Target: DUF2493 domain-containing protein from Planctomycetales, possibly a single domain of it: MKVLVCGSRGWTRKDLIFDQLQLLEGEVIVIHGAARGADTHAGEVAEELNFDVFACPADWKRYGRAAGIIRNRQMLDDYQPELVLAFVRNWGRSPGSRHTVDLALQRGLDVRVFDEAGPLEVEL

Starting antibody Fv (heavy chain H: and light chain L:, each numbered sequentially; target residues carry no prefix): VH: EVQLQQSGAELVRAGSSVKMSCKASGYTFTDYLMNWVKQRPGQGLEWIGYINADNGDTKYNEKFKGKTTLTVDKSSSTAYMQLRSLTSEDSAVYFCAREPPDENEFFFDYWGQGTTLTVSS VL: DISMTQGTSSLSARLGDRVTISCRASQDVEKFLNWYQQKPDGTVSLLIYYSDVLESGVPSRFSGSGSGTDYSLTISTLEQEDIATYFCQQGFSDVLTFGGGTKLEIK

Predicted complex (target, then binder):
């Protein structure tokens, strides 16, 4: 099972990421964008759970400021995850996570969004 | 308080060069990108390029390559833009503008007051 | 380059009116669309980023909306200090481009 994790740079609740990742069964691969916060914590939690990890840093040298936007699309297109998990401190002020979730919903993927208080309902 | 203080108005002859400055205060200069934007009278805004204040890496709008050189002086928290081979088309107001370093934030959150350049023949 | 078209170059309205300024991109910019205000003295400030996120310190009478190629900036109740030129800007491509601006005047 391939799961993409995204979210806020200020996300600190590794325990909430752990709670979601530990529920996954079988051989799990965690994909993340290598940013601070949710991405880095997802990688750490995946290692603790003995899951494989693919870190996908943005290529600033090649794409400049568009690098993050391009990387988010590439994660979906190249890895084709079955599940997207987003961990955001403030959904309304999280452009990168909102963009990744929008792309995933357009692809008909299973998407789950959380803030520090729990699951959020999001629509395309 | 974040401030970007730009150098004063310039009146220069066609064919010469000019170097204008943008002094930053109220934040950690090396944590942000510095962009430059051109505004001709009665016209819109054109993005010129940016410089990474930490490592000096630059990106230019292709239209301004060869015309423009961006540099920084970290010790004075100052960004510079040099324009060369000036023509009347270079007469404009030039802004410096700060860009947050977050790969998910794609805007200019603080702007300098602008430097007016007038190129005479 | 992605071209940005603002529906009018100037707009007149009365104090207290609801004002909407439009912006169209030549391709889908996926909500990476920002709004700037330039006051008559030349001062430029950020109002809105990512189509609808209000920058800190910006009055709540300002709002943004849109997706795809079509975006708008709304001032719910026009005030004297809102006399300015408003620019949209796409942050989707590596080469940033601005709309031509909409100058807002009070009748």
């Amino acid at each position: 099972m391939k799961v993409l994790v995204c979210g806020s740079r200020g996300w600190t609740r590794k325990d909430l990421i752990f709670d979601q990742l530990q529920l996954l069964e079988g051989e799990v691969i965690v994909i993340h964008g290598a940013a601070r916060g949710a991405d880095t914590h997802a990688g750490e939690v995946a290692e603790e759970l003995n899951f494989d990890v693919f870190a996908c840093p943005a290529d600033w040298k090649r794409y400049g400021r568009a690098a993050g936007i391009i990387r988010n699309r590439q994660m979906l297109d190249d890895y084709q995850p079955e599940l997207v998990l987003a961990f955001v401190r403030n959904w309304g002020r999280s452009p990168g996570s909102r963009h990744t979730v929008d792309l995933a919903l357009q692809r008909g993927l299973d998407v789950r969004v959380f803030d520090e208080a729990g699951p959020l309902e999001v629509e395309l | 308080e974040v401030q970007l203080q730009q150098s004063g108005a310039e009146l220069v002859r066609a064919g010469s060069s000019v170097k204008m400055s943008c002094k930053a205060s109220g934040y950690t200069f090396t944590d942000y990108l510095m962009n430059w934007v051109k505004q001709r009278p009665g016209q819109g805004l054109e993005w010129i390029g940016y410089i990474n204040a930490d490592n000096g890496d630059t990106k230019y709008n292709e239209k301004f390559k060869g015309k423009t050189t961006l540099t920084v002086d970290k010790s004075s928290s100052t960004a510079y833009m040099q324009l060369r081979s000036l023509t009347s088309e270079d007469s404009a107001v030039y802004f410096c503008a700060r860009e947050p370093p977050d790969e998910n934030e794609f805007f200019f959150d603080y702007w300098g007051q602008g430097t007016t350049l007038t190129v005479s023949s | 380059d992605i071209s940005m078209t603002q529906g009018t170059s100037s707009l007149s309205a009365r104090l207290g009116d609801r004002v909407t300024i439009s912006c169209r991109a030549s391709q889908d910019v996926e909500k990476f669309l920002n709004w700037y205000q330039q006051k008559p003295d030349g001062t430029v400030s950020l109002l809105i980023y990512y189509s609808d996120v209000l920058e800190s310190g910006v009055p709540s009478r300002f709002s943004g909306s849109g997706s795809g190629t079509d975006y708008s900036l709304t001032i719910s109740t026009l005030e004297q200090e809102d006399i300015a030129t408003y620019f949209c800007q796409q942050g989707f491509s590596d080469v940033l481009t601005f709309g031509g601006g909409t100058k807002l005047e009070i009748k």

All structures and effects below come from computational prediction, and real binding may differ.

## Round 1: L:K31

L:K31->R changed a CDR-L1 lysine that formed a salt bridge with the target's D102 while sitting near the like-charged R98. Predicted affinity was essentially unchanged, and the starting design remained the template. The arginine stayed near R98 but lost the bridge, suggesting that this pairing contributed little.

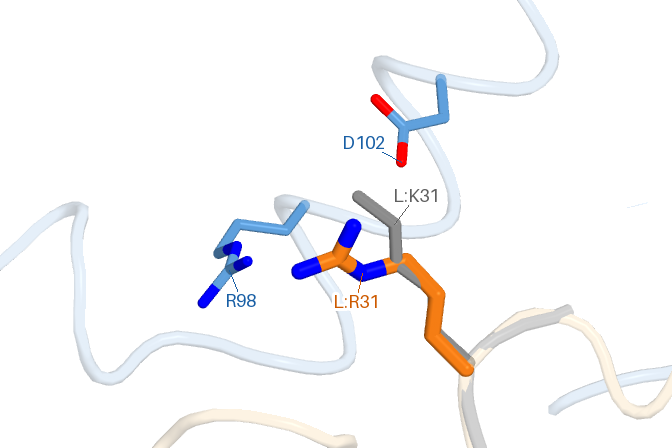
L:K31->R near R98 and D102, with the old side chain gray, the new one orange and target residues blue. Dashes in these pictures mark polar contacts in a single prediction; the discussion ignores those that don't recur across predictions.

## Round 2: H:P101

H:P101->M replaced a CDR-H3 proline with no consistent target contact. Predicted affinity increased greatly, and this became the template. The methionine only grazed W60, too little to explain such a gain. Removing proline's backbone constraint may have helped this version of the loop settle.

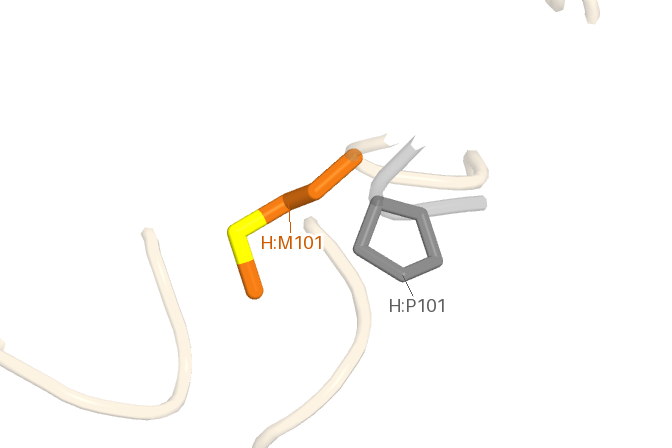
H:P101->M, with no target residue close enough to be drawn.

## Round 3: H:N104

In CDR-H3, H:N104->D put a charge on a residue resting against G96. Predicted affinity held level, so the mutation was not kept. Aspartate, similar in shape to asparagine, made the same contact and found no charged partner.

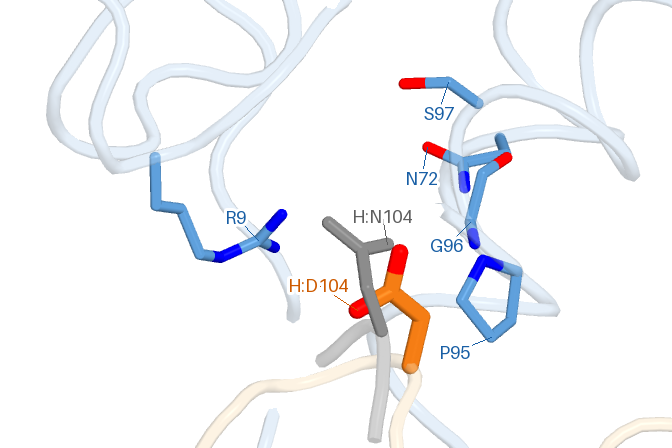
H:N104->D among R9, N72, P95, G96 and S97.

## Round 4: H:N52

H:N52->R lengthened a CDR-H2 residue that had no stable contact with the target. An increase in predicted affinity made this the new template. The arginine reached W60, and since its flat, charged tip suits an aromatic ring, that contact probably accounts for the gain.

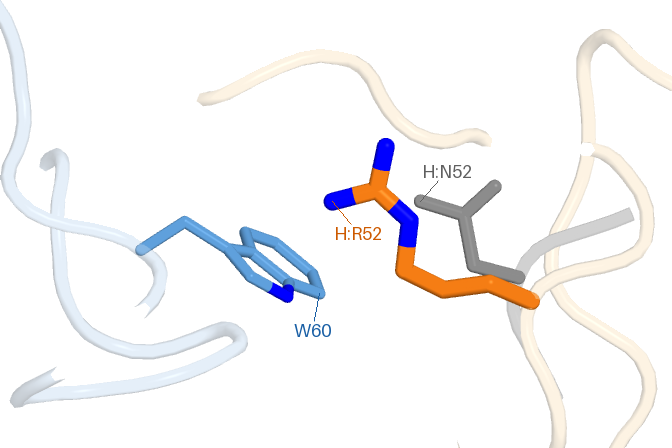
H:N52->R beside W60.

## Round 5: H:N104 and L:F32

H:N104->L/L:F32->W altered the asparagine against G96 and a CDR-L1 phenylalanine touching I69 and H99. Predicted affinity scarcely moved, and neither mutation was retained. The leucine added G68 and I69 to its contacts, the tryptophan added P95 and a hydrogen bond to H99, and the L:G91 backbone bonded to R65. The extra contacts brought no evident net benefit.

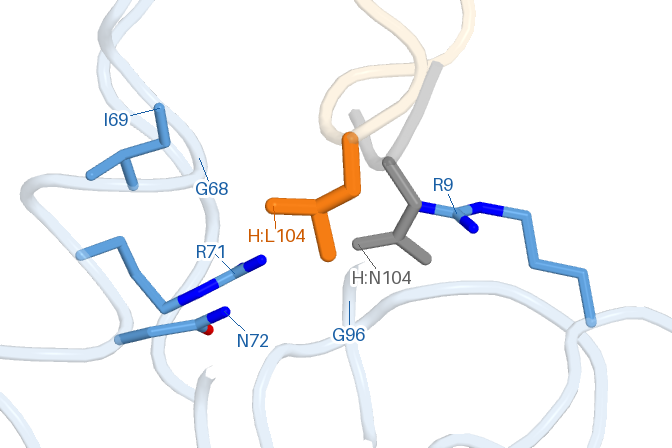
H:N104->L with R9, G68, I69, R71, N72 and G96.

## Round 6: L:E30 and L:Y50

L:E30->A/L:Y50->W changed two light-chain loops. The glutamate had a salt bridge with R73 and a hydrogen bond to H99; the tyrosine lay against P95 and R98 and bonded to the H99 backbone. Predicted affinity decreased sharply, and the template stood. Alanine merely brushed H99, while tryptophan touched P95, R98 and H99 without the hydrogen bond. The L:D52 bridge to R98 and the L:Y49 bond to R93 also disappeared. Losing so many polar links probably outweighed the few contacts gained nearby, though either mutation could be responsible.

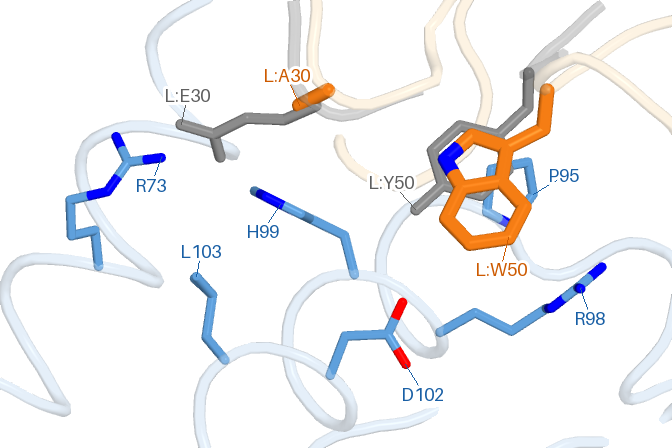
L:Y50->W and L:E30->A with R73, P95, R98, H99, D102 and L103.

## Round 7: L:S56

L:S56->N modified a CDR-L2 serine in marginal contact with R93. There was no appreciable change in predicted affinity, and serine stayed. Asparagine did form a hydrogen bond to R93, but such a bond at the rim may be worth little more than the water it displaces.

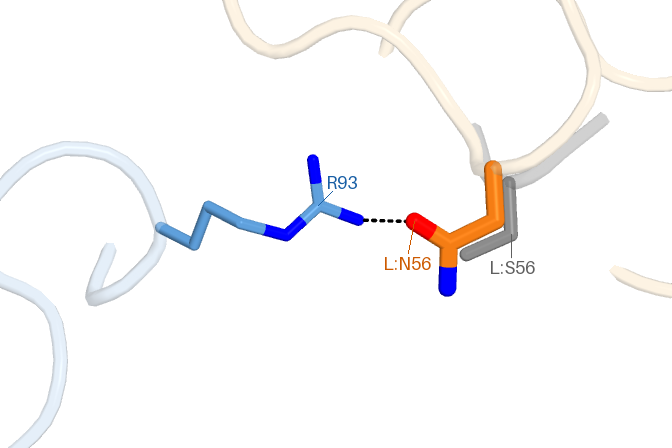
L:S56->N next to R93.

## Round 8: H:E103 and L:Y49

H:E103->R/L:Y49->W paired a CDR-H3 charge reversal with a framework mutation. The glutamate bridged R9 and R71 and touched A58 and G68; the tyrosine hydrogen-bonded to R93 and contacted P95. Predicted affinity decreased, so both were discarded. The arginine lost both bridges and lay against the like-charged R9, while tryptophan touched R93 and P95 without the bond. H:D102 traded its R9 salt bridge for hydrogen bonds to R9 and W60. Repulsion is a plausible cause, although it was not isolated.

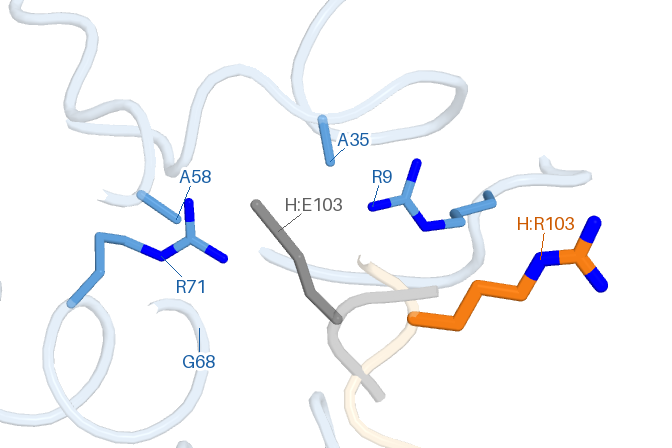
H:E103->R with R9, A35, A58, G68 and R71.

## Round 9: H:N104 and L:D94

H:N104->W/L:D94->Y introduced two aromatics. The asparagine touched G96, and the CDR-L3 aspartate sat against G64 and R65, hydrogen-bonding to R65 through both side chain and backbone. The pair decreased predicted affinity and was dropped. Tryptophan contacted G68 instead of G96, and tyrosine kept only the bond from its own backbone. A looser hold on R65, or too much bulk in CDR-H3, could explain the loss.

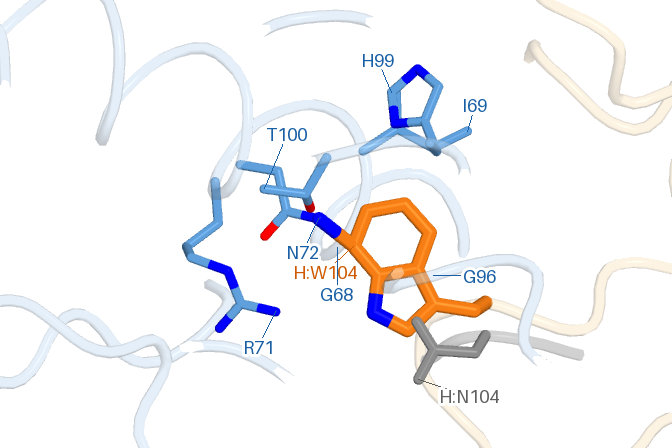
H:N104->W with G68, I69, R71, N72, G96, H99 and T100.

## Round 10: L:F32 and L:L54

L:F32->Y/L:L54->V varied the ring against I69 and H99 and a CDR-L2 leucine whose backbone bonded to R93. Predicted affinity stayed about the same, as did the template's light chain, since neither was adopted. All these contacts survived, presumably because tyrosine keeps the ring and valine offers the same backbone.

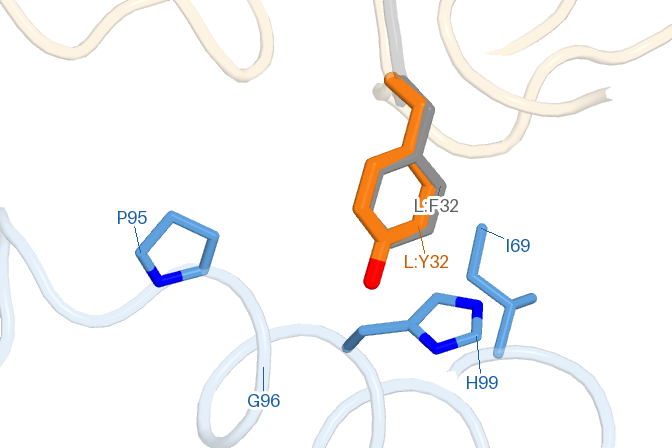
L:F32->Y with I69, P95, G96 and H99.

## Round 11: H:N104 and H:F107

H:N104->D/H:F107->G changed the asparagine against G96 together with a CDR-H3 phenylalanine that had no lasting target contact. Predicted affinity increased, and both mutations entered the template. The glycine made no contact, but the aspartate now bonded to the R9 backbone. H:E103 gained hydrogen bonds to N72 and, backbone to backbone, G96; H:M101 settled against W60, and H:F106 left I69. Aspartate alone had been neutral on an earlier template, so glycine may have let the loop rearrange, but it was never tested separately.

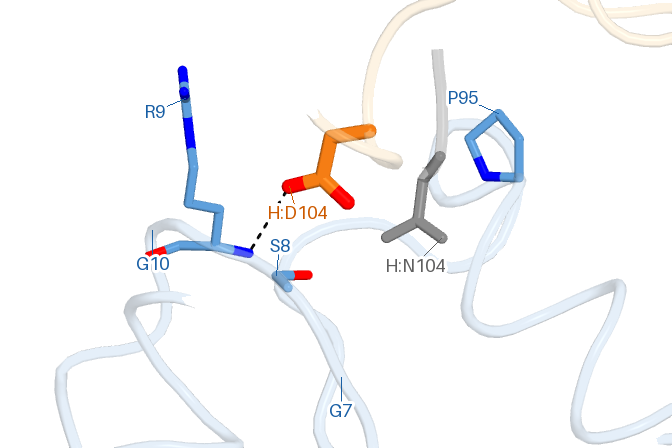
H:N104->D with G7, S8, R9, G10 and P95, the old binder overlaid on the new pose.

## Round 12: H:E103

H:E103->Q neutralized the glutamate that now bridged R71, touched G68 and bonded to N72 and G96. Predicted affinity showed no real shift, and glutamate was retained. Glutamine lost the salt bridge but kept both hydrogen bonds and added one to the G68 backbone. In this loop arrangement, hydrogen bonding apparently could substitute for charge.

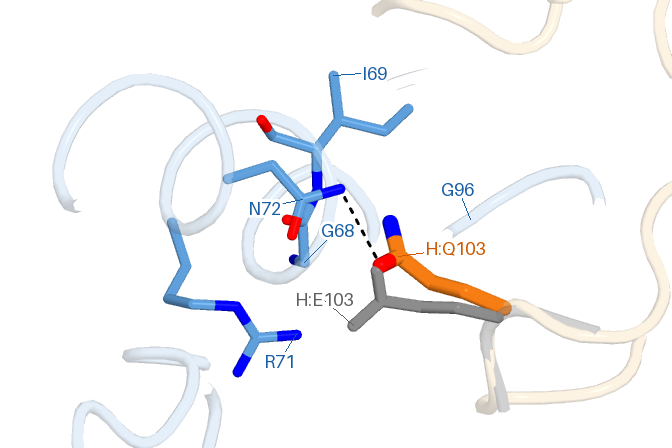
H:E103->Q with G68, I69, R71, N72 and G96.

## Round 13: H:D104 and L:D52

H:D104->Y/L:D52->E replaced two aspartates, one bonded to the R9 backbone and the other, in CDR-L2, bridging R98. A decrease in predicted affinity left the template in place. Glutamate preserved the R98 bridge. Tyrosine leaned on R9 and G96 without the hydrogen bond, and H:E103 lost its bonds to N72 and G96. That points toward the bulky ring disturbing CDR-H3, without proving it.

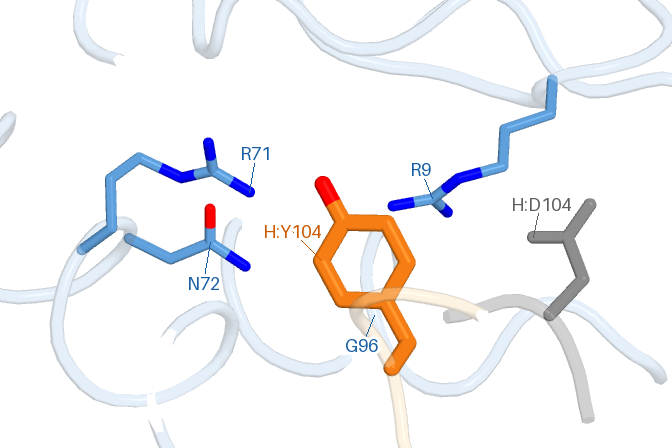
H:D104->Y with R9, R71, N72 and G96, the old binder overlaid on the new pose.

## Round 14: H:R52 and L:Y50

H:R52->K/L:Y50->W changed the arginine against W60 and the tyrosine that contacted P95, R98 and H99 and bonded to the H99 backbone. Predicted affinity decreased steeply, and neither was carried forward. The pose shifted: lysine lost W60, tryptophan touched only I69 and P95, H:Y50 released R65, H:D104 lost its R9 bond, and H:D31 picked up R36. Both designs containing L:W50 fared very poorly in the predictions, making it a suspect, though each carried another mutation that removed contacts.

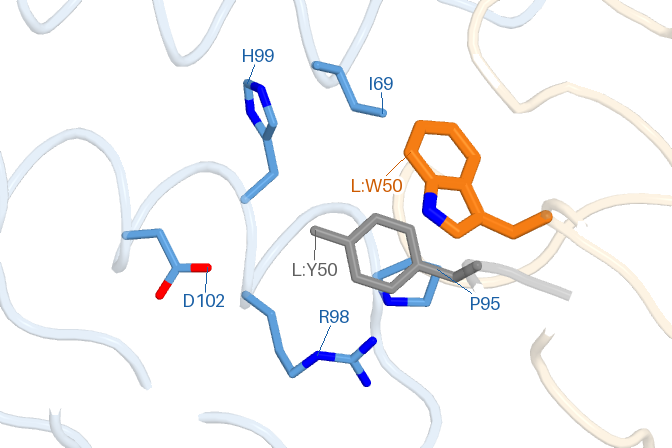
L:Y50->W with I69, P95, R98, H99 and D102.

## Round 15: H:M101

H:M101->P restored the original proline in place of the methionine lying against W60. Predicted affinity was little affected, and the template kept methionine. Proline made no consistent contact, but H:Y50 now touched W60. Methionine's earlier advantage seems to have depended on context, and the intervening mutations may have made it dispensable.

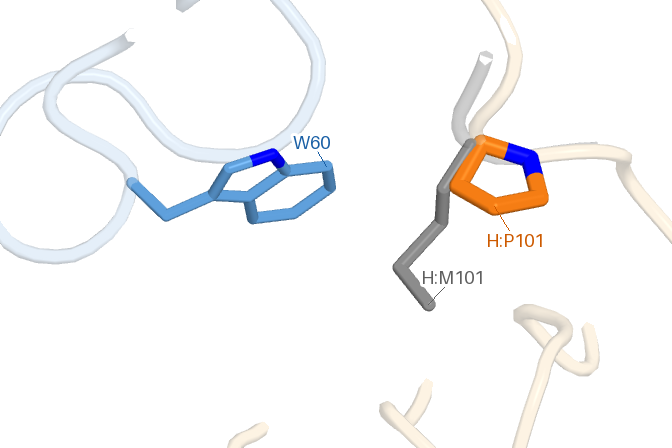
H:M101->P near W60.

## Round 16: L:F92

L:F92->Y added a hydroxyl to the CDR-L3 ring resting on I69. With predicted affinity effectively the same, the mutation was set aside. Tyrosine kept the I69 contact and gained no hydrogen bond, so the ring probably does the work.

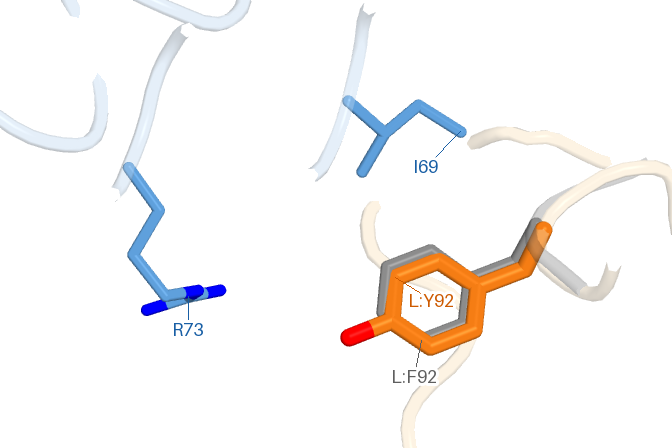
L:F92->Y with I69 and R73.

## The final design and the target's preferences

The best design came from round 11 and carried H:N52->R/H:P101->M/H:N104->D/H:F107->G. Its interface was confidently modelled, and its predicted affinity was far above that of the start.

Final sequence: VH: EVQLQQSGAELVRAGSSVKMSCKASGYTFTDYLMNWVKQRPGQGLEWIGYIRADNGDTKYNEKFKGKTTLTVDKSSSTAYMQLRSLTSEDSAVYFCAREPMDEDEFGFDYWGQGTTLTVSS VL: DISMTQGTSSLSARLGDRVTISCRASQDVEKFLNWYQQKPDGTVSLLIYYSDVLESGVPSRFSGSGSGTDYSLTISTLEQEDIATYFCQQGFSDVLTFGGGTKLEIK

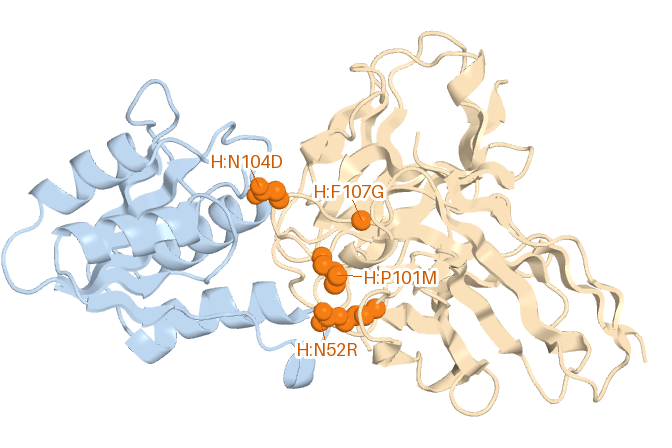
The final complex, with the target pale blue, the binder pale orange and side chains that differ from the start as orange spheres.

The predictions favor acidic and hydrogen-bonding groups facing this arginine-rich surface. H:E99 bridges R65, which is also held by H:Y50 and L:D94, while L:E30 pairs with R73 and L:D52 with R98. In CDR-H3, they favor glutamate or glutamine at H:103 near R71 and N72, and a compact aspartate at H:104, combined with H:G107, to reach the R9 backbone.

The target's ring and nonpolar side chains suit flat partners: H:R52 for W60, phenylalanine or tyrosine at L:32 and L:92 for I69, and tyrosines at L:49 and L:50 that cover P95 while bonding to R93 and H99.

The changes to avoid are a positive charge at H:103, large aromatics at H:104 or L:94, tryptophan at L:49 or L:50, alanine at L:30 and lysine at H:52, although each was seen only in a double mutant. Extra contacts alone often left predicted affinity flat, and every gain involved mutating a heavy-chain residue that had not been steadily touching the target.